# Fitting a nanobody to a tail protein

A glycine sits exposed in one of this tail protein's helices, and with no side chain to cover it, the backbone lies open to whatever rests there. Around it is a largely hydrophobic surface of alanines and valines, with an asparagine and an aspartate at one edge.

The target sequence: MSNETDNVITLETPIKRGEQLINSVTLMKPNAGTLRGLSLASVANADVDALIKVLPRITSPSLTEQEVGALDLVDMVALAGKVVGFLSPASAQ

The starting binder, a 119-residue nanobody: QVQLVESGGGLVQAGGSLRLSCAASGSLSNVLAYGWYRQAPGKQRELVAAIFRSGSTLYADSVKGRFTISRDNAKNTVYLQMNSLKPGDTAVYYCNLYKWEDGEWKSYWGQGTQVTVSS

The predicted pose of the binder on its target:
């Protein structure tokens, strides 16, 4: 089922928004406009400051930078993997 | 085809230091991150430190300022320097490697090394 081409990440620690819980996020493949103002190399190498800026642009529901910065560590690693996979799919090398 | 071998665990007094090592071997292309997890009796395994390909690091709040993750790419080895150890740091520590393989992200785990901090 949910194989590694699946763009949905189930969060180990759901994000609270008032009374709403965000249990999962869908990642969208970025385009050149999505990366405007960011270093492609920093994002492709999973620089945390770069990830905090890019993830709001490519998550559905759209996360804030504050929410990304407060993610559980395991969830940040999982999201980083998806982002890197979009930018270097054949090699992630 | 990845092997991780942890070392450096042991018994130490509170306030002391230990340095854990994790030697990685096998197919090490496309590694995104190394991590150190720990699991205390009766608790879930938790990620305490990670180092990404970029060199960026993440730490659990409970270890910030006391633990430092680092790596030596020439030796394919990742380290966890643990200072100011507390009895609450007692756990089995596991090295984790997260890499792209065969169209997916895969985790590889070591066997774990025991750290026991006495008062």
């Amino acid at each position: 089922m949910s194989n590694e081409t699946d763009n949905v990440i189930t969060l180990e620690t759901p994000i609270k928004r008032g009374e709403q819980l965000i249990n999962s996020v869908t990642l969208m493949k970025p385009n050149a406009g999505t990366l405007r103002g960011l270093s492609l190399a920093s994002v492709a190498n999973a620089d945390v400051d770069a990830l905090i800026k890019v993830l709001p642009r490519i998550t559905s529901p759209s996360l804030t930078e504050q929410e990304v910065g407060a993610l559980d560590l395991v969830d940040m690693v999982a999201l980083a993997g998806k982002v890197v996979g979009f930018l270097s799919p054949a090699s992630a090398q | 085809q990845v092997q991780l071998v942890e070392s450096g665990g042991g018994l130490v007094q509170a306030g002391g230091s230990l340095r854990l090592s994790c030697a990685a071997s096998g197919s090490l292309s496309n590694v995104l991150a190394y991590g150190w997890y720990r699991q205390a009796p009766g608790k879930q395994r938790e990620l305490v430190a990670a180092i990404f390909r970029s060199g960026s690091t993440l730490y659990a709040d409970s270890v910030k300022g006391r633990f430092t993750i680092s790596r030596d790419n020439a030796k394919n080895t990742v380290y966890l320097q643990m200072n100011s150890l507390k009895p609450g740091d007692t756990a089995v520590y596991y090295c984790n490697l997260y890499k792209w393989e065969d169209g997916e992200w895969k985790s590889y785990w070591g066997q774990g090394t025991q750290v026991t901090v006495s008062s």

Residues are numbered sequentially along each chain, without an antibody numbering scheme. All structures and binding outcomes here are computed, not measured. Each mutant is compared with the parent, meaning the best design so far.

## p.Phe52Glu

The binder's Phe52, in CDR2, rests against the target's Ala46, Val48, Val77 and Ala80. Predicted binding under p.Phe52Glu is severely impaired. No reliable pose emerges, probably because a carboxylate is costly to bury among small hydrophobic side chains.

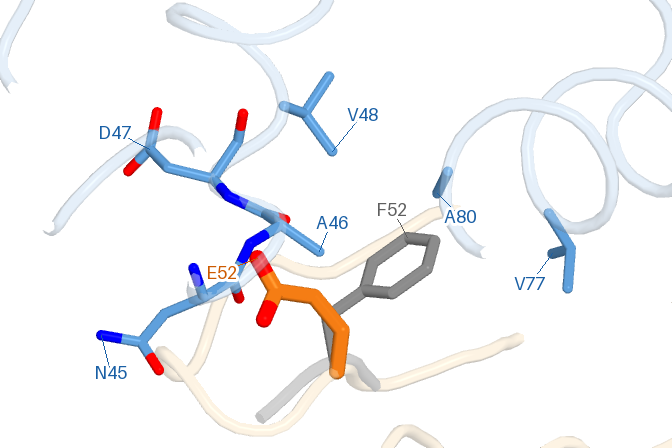
The p.Phe52Glu mutant laid onto the parent's pose near target Ala46, Val48, Val77 and Ala80, with the old side chain gray, the new one orange and target residues blue. Dashes in these pictures mark polar contacts in a single prediction; the text counts only contacts that most of the models share.

## p.Phe52Tyr

Tyrosine keeps the ring that meets this same patch and adds a hydroxyl. In this model, p.Phe52Tyr appears to leave the binder far worse at binding the target. Again the complex has no dependable arrangement. Together, the two mutants suggest a snug, nonpolar spot with little tolerance for a polar tip.

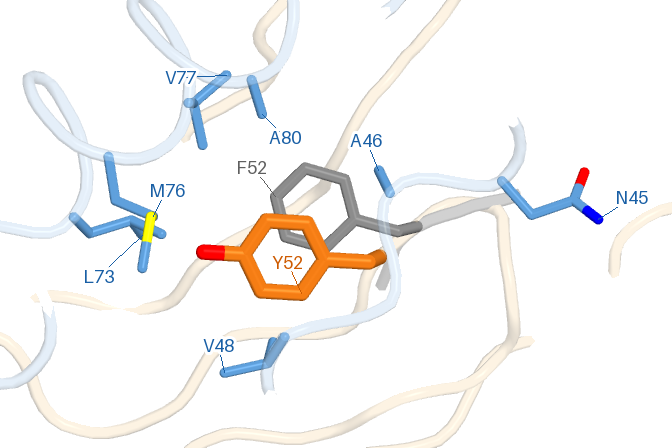
p.Phe52Tyr near the target's Val48, Met76, Val77 and Ala80.

## p.Trp105His

In CDR3, the binder's Trp105 lies against the target's exposed glycine, Gly81, hydrogen bonds to its backbone and also touches Val84. The p.Trp105His mutant shows a clear loss of predicted affinity. His105 holds no steady contact, and the pose shifts: the binder's Leu47 leaves target Val74, its Phe52 leaves Ala80, and its Ser54 loses a hydrogen bond to the Asn45 backbone. The smaller ring may be unable to steady this side of the interface.

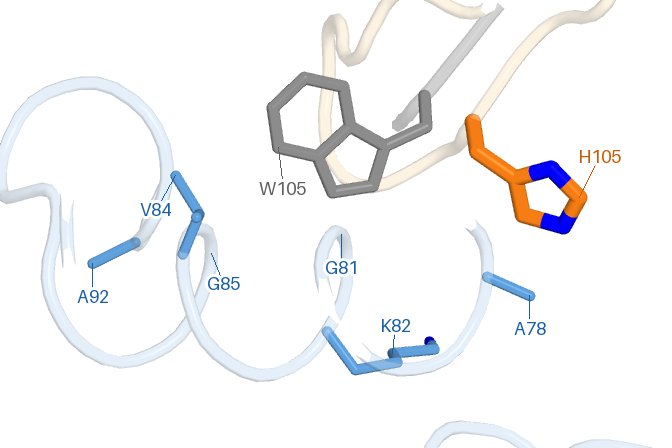
p.Trp105His beside the target's Gly81, Val84 and Gly85.

## p.Ser54Asp

The binder's Ser54, in CDR2, hydrogen bonds to the backbone of target Asn45 and Ala46 and nestles against Asn45 and Asp47. With p.Ser54Asp, modelled binding gets much worse. The mutant has no credible pose. Aspartate cannot donate a hydrogen bond as serine's hydroxyl does, and its charge would probably repel the target's Asp47.

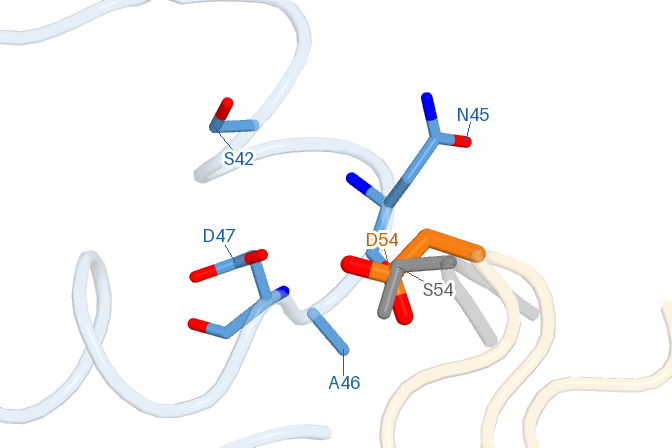
The p.Ser54Asp mutant laid onto the parent's pose beside target Asn45, Ala46 and Asp47.

## p.Arg53Ser

Next door, the binder's Arg53 hydrogen bonds to target Asn45 and the backbone of Ala44. The substitution p.Arg53Ser greatly weakens predicted binding. The binding mode becomes uncertain, plausibly because serine is too short to make the bonds that arginine supplies.

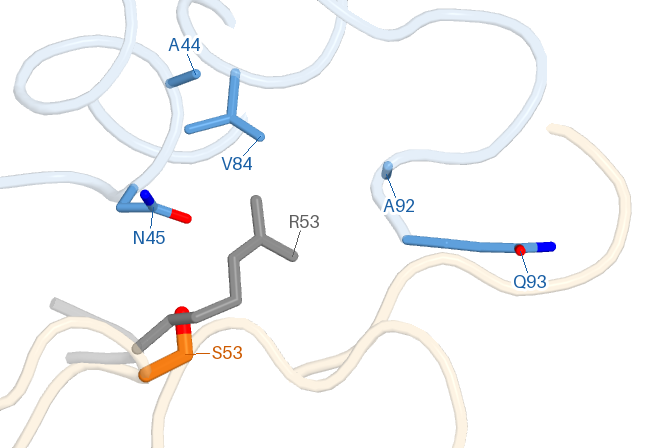
The p.Arg53Ser mutant laid onto the parent's pose near target Ala44 and Asn45.

## p.Ala33Ser

The binder's Ala33, in CDR1, has no steady contact with the target. Introducing p.Ala33Ser gives a computed affinity that is greatly improved. Ser33 only grazes the target's Val77, so the contacts do not explain the gain, though the hydroxyl might help organize the binder's own loops. This mutant becomes the parent.

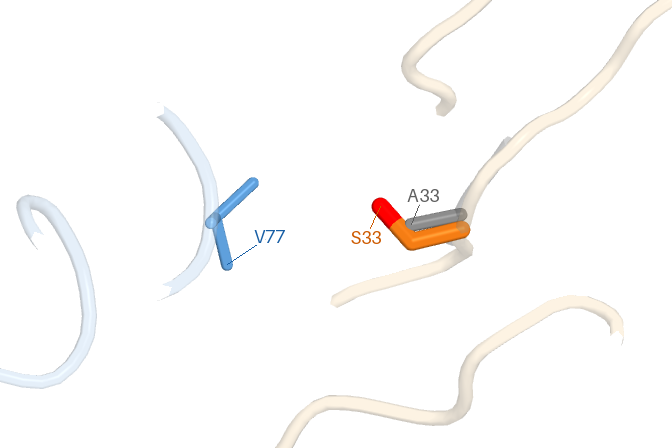
p.Ala33Ser near the target's Val77.

## p.Tyr98Arg

The binder's Tyr98, in CDR3, leans on target Val77. Predicted binding under p.Tyr98Arg is badly impaired. Arg98 still reaches Val77, while the binder's Trp100 picks up target Gly85 and its Leu32 loses Ala80. Touching the same residue is evidently not enough: a flexible, charged chain is probably a poorer cover for valine than an aromatic ring.

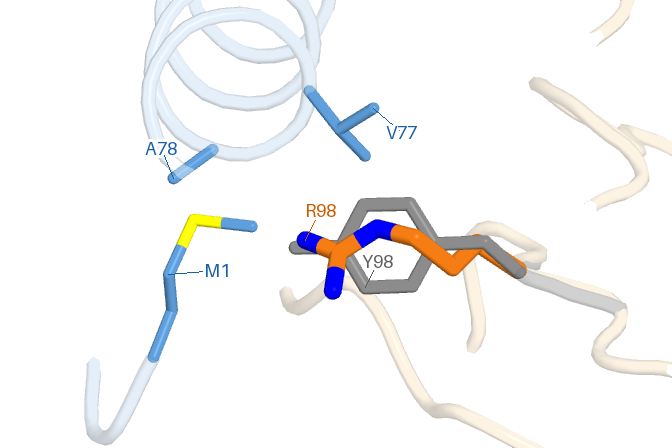
p.Tyr98Arg near the target's Met1, Val77 and Ala78.

## p.Leu32Val

In CDR1, the binder's Leu32 touches target Ala80 and Val84. In this model, p.Leu32Val appears to leave the binder better at binding the target.

Val32 keeps only Val84, and the CDR3 tryptophans trade roles. The binder's Trp100 settles against target Gly81 and Gly85 and hydrogen bonds to the Gly81 backbone, while its Trp105 gives up that bond and its contact with Val84. The shorter side chain may make room for Trp100 to lie along the helix. The parent now carries p.Ala33Ser + p.Leu32Val.

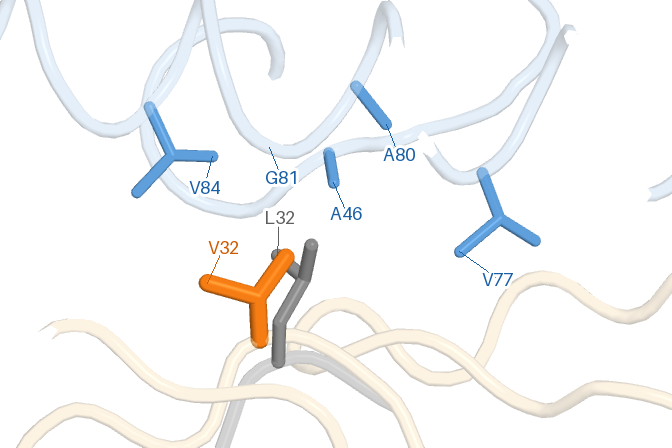
p.Leu32Val facing the target's Ala80, Gly81 and Val84.

## p.Trp105Ser

In this parent, the binder's Trp105 touches only target Gly81. The p.Trp105Ser mutant shows a large loss of predicted affinity. Ser105 makes no lasting contact, and new ones elsewhere do not compensate: the binder's Val32 reaches target Ala80 and Gly81, and its Tyr98 reaches Gly81. As with histidine, the likely problem is the loss of a broad ring, which may also brace CDR3.

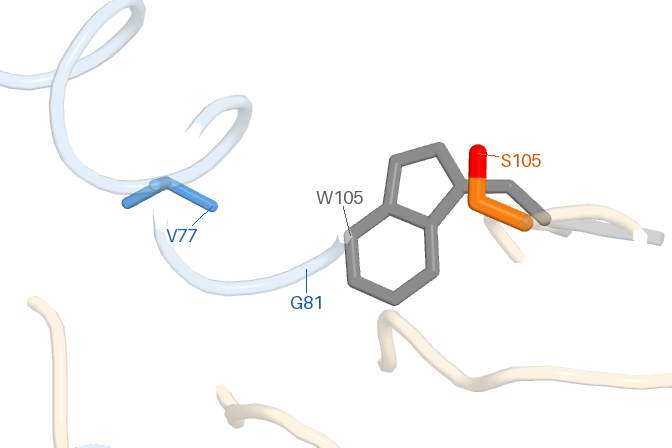
p.Trp105Ser near the target's Val77 and Gly81.

## p.Trp100Leu

The binder's Trp100 covers target Gly81 and Gly85 and hydrogen bonds to the Gly81 backbone. When leucine takes its place, modelled binding gets far worse. Leu100 retains Gly85 but loses Gly81 altogether. Hydrophobicity alone seems insufficient, since leucine has neither the flat face nor the NH donor of an indole.

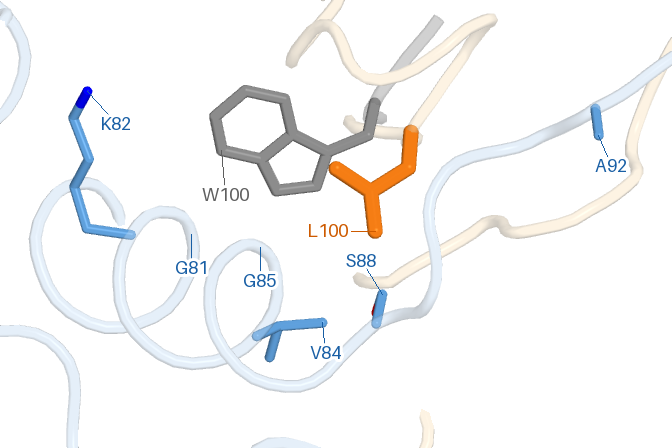
p.Trp100Leu beside the target's Gly81, Val84 and Gly85.

## p.Trp100Thr

Threonine offers a small side chain with a hydroxyl where the binder's Trp100 meets those glycines. The substitution p.Trp100Thr sharply weakens predicted binding. No trustworthy pose is found. Like leucine, threonine probably cannot span the shallow surface that the glycines leave open.

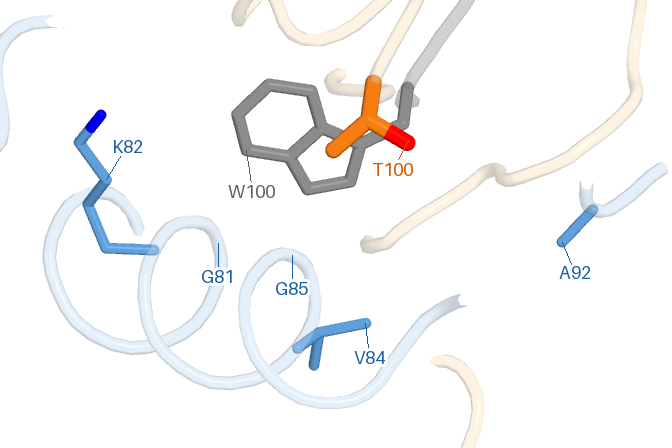
p.Trp100Thr near the target's Gly81, Val84 and Gly85.

## p.Leu58Trp

The binder's Leu58, in CDR2, fits against target Val48, Leu73 and Met76. Introducing p.Leu58Trp gives a computed affinity that is heavily compromised. The mutant fails to settle into a convincing pose. Tryptophan suits a hydrophobic patch chemically, so its bulk and rigid shape are the likelier obstacles.

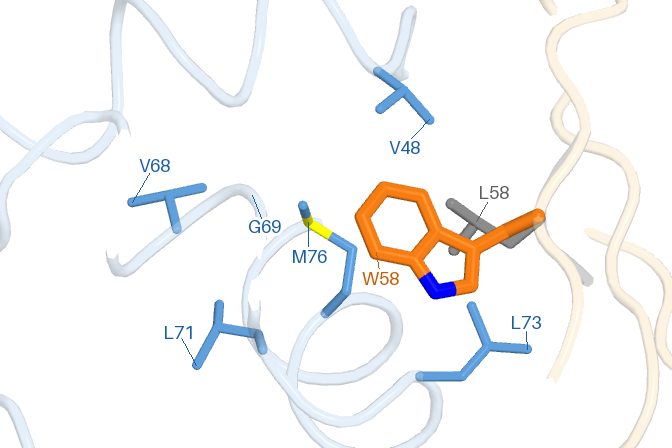
p.Leu58Trp near the target's Val48, Leu73 and Met76.

## p.Asn30Trp

The binder's Asn30, in CDR1, hydrogen bonds to the backbone of target Ala92, near the end of the chain. Predicted binding under p.Asn30Trp is essentially preserved.

Trp30 spreads across target Val84, Ser88, Pro89 and Ala92. Its own hydrogen bond is gone, however, as are those from the binder's Arg53 to the target's Ala44 backbone and from Ser54 to the Ala46 backbone. The added packing may simply offset these losses, and the parent keeps Asn30.

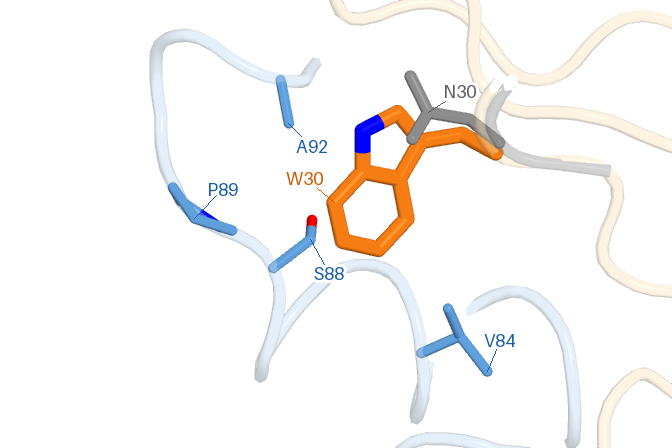
p.Asn30Trp with the target's Val84, Ser88, Pro89 and Ala92.

## p.Asp102Asn

The binder's Asp102, in CDR3, only brushes the target's last residue, Gln93. In this model, p.Asp102Asn appears to leave the binder no better or worse at binding. Asn102 forms a backbone-to-backbone hydrogen bond with Gln93, but a bond to a presumably mobile chain end may be worth little. The parent stays.

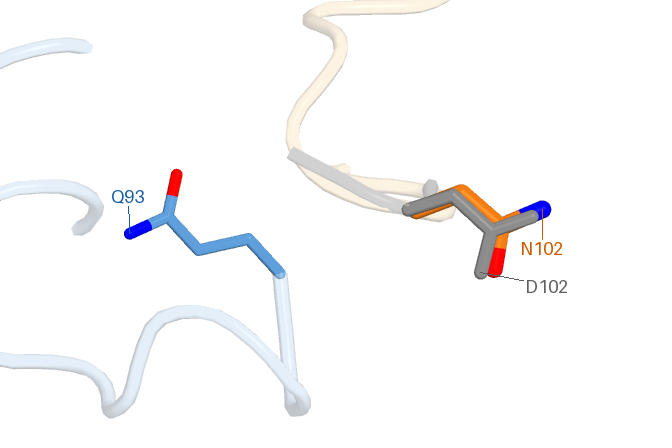
p.Asp102Asn beside the target's Gln93.

## p.Asp102Gly

Glycine removes the side chain from the binder's Asp102, at that same glancing contact with target Gln93. The p.Asp102Gly mutant is about level with the parent in predicted affinity and is not carried forward. Gly102 still skims Gln93, suggesting that neither the charge nor the side chain matters much here.

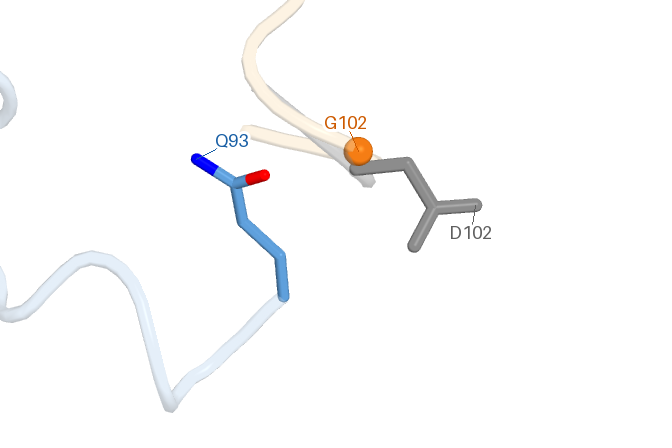
p.Asp102Gly beside the target's Gln93.

## p.Tyr59Phe

The binder's Tyr59, in CDR2, makes only fleeting contact with target Leu73. With p.Tyr59Phe, modelled binding stays about where it was. Phe59 touches Leu73 just as lightly, so the hydroxyl seems to contribute little. The parent is unchanged.

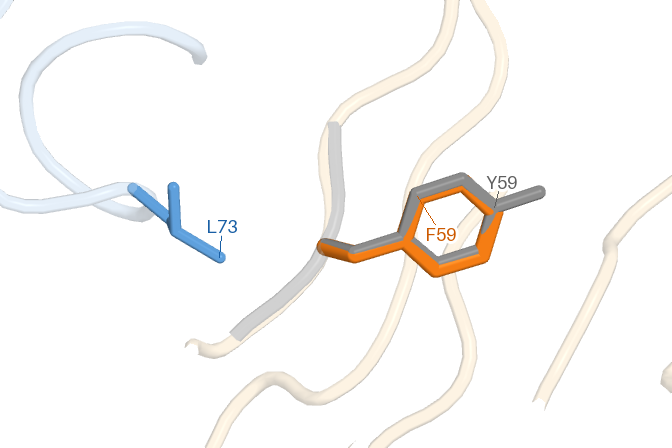
p.Tyr59Phe near the target's Leu73.

## The best design

The best design carries p.Leu32Val + p.Ala33Ser. It is predicted to bind far better than the starting nanobody, with a confidently modelled interface.

Its sequence: QVQLVESGGGLVQAGGSLRLSCAASGSLSNVVSYGWYRQAPGKQRELVAAIFRSGSTLYADSVKGRFTISRDNAKNTVYLQMNSLKPGDTAVYYCNLYKWEDGEWKSYWGQGTQVTVSS

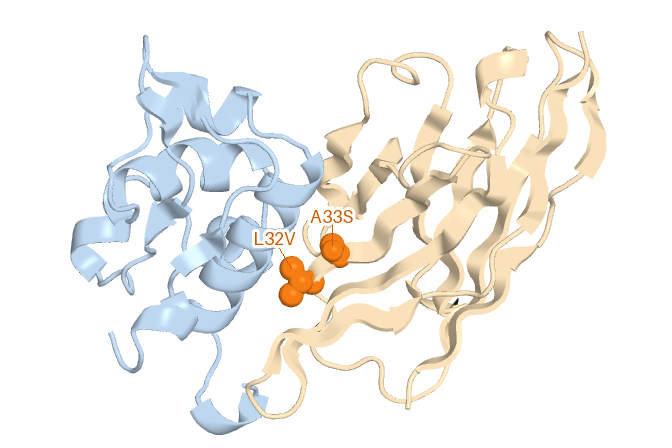
The whole final complex, with the target pale blue, the binder pale orange and the side chains that differ from the start as orange spheres.

## What this target wants from a binder

The predictions favor broad aromatic rings along the target helix that carries Val77, Gly81 and Gly85: the binder's Tyr98 on the valine, Trp100 across the glycines and Trp105 against Gly81. Nearby in CDR1, they prefer valine to leucine at position 32 and serine to alanine at 33.

On the hydrophobic patch around target Val48, they favor a plain phenyl ring at binder position 52 and a moderately sized aliphatic chain at 58. The target's polar edge, from Ala44 to Asp47, appears to want hydrogen bond donors, a long one at binder position 53 and a small, neutral one at 54. The binder's Leu47 and Ser56 also contact the target but remain untested, while positions 30, 59 and 102 tolerate the substitutions tried.

The predictions argue against a polar tip at binder position 52, a shortened side chain at 53, a negative charge at 54, extra bulk at 58, arginine at 98 and anything smaller in place of either CDR3 tryptophan.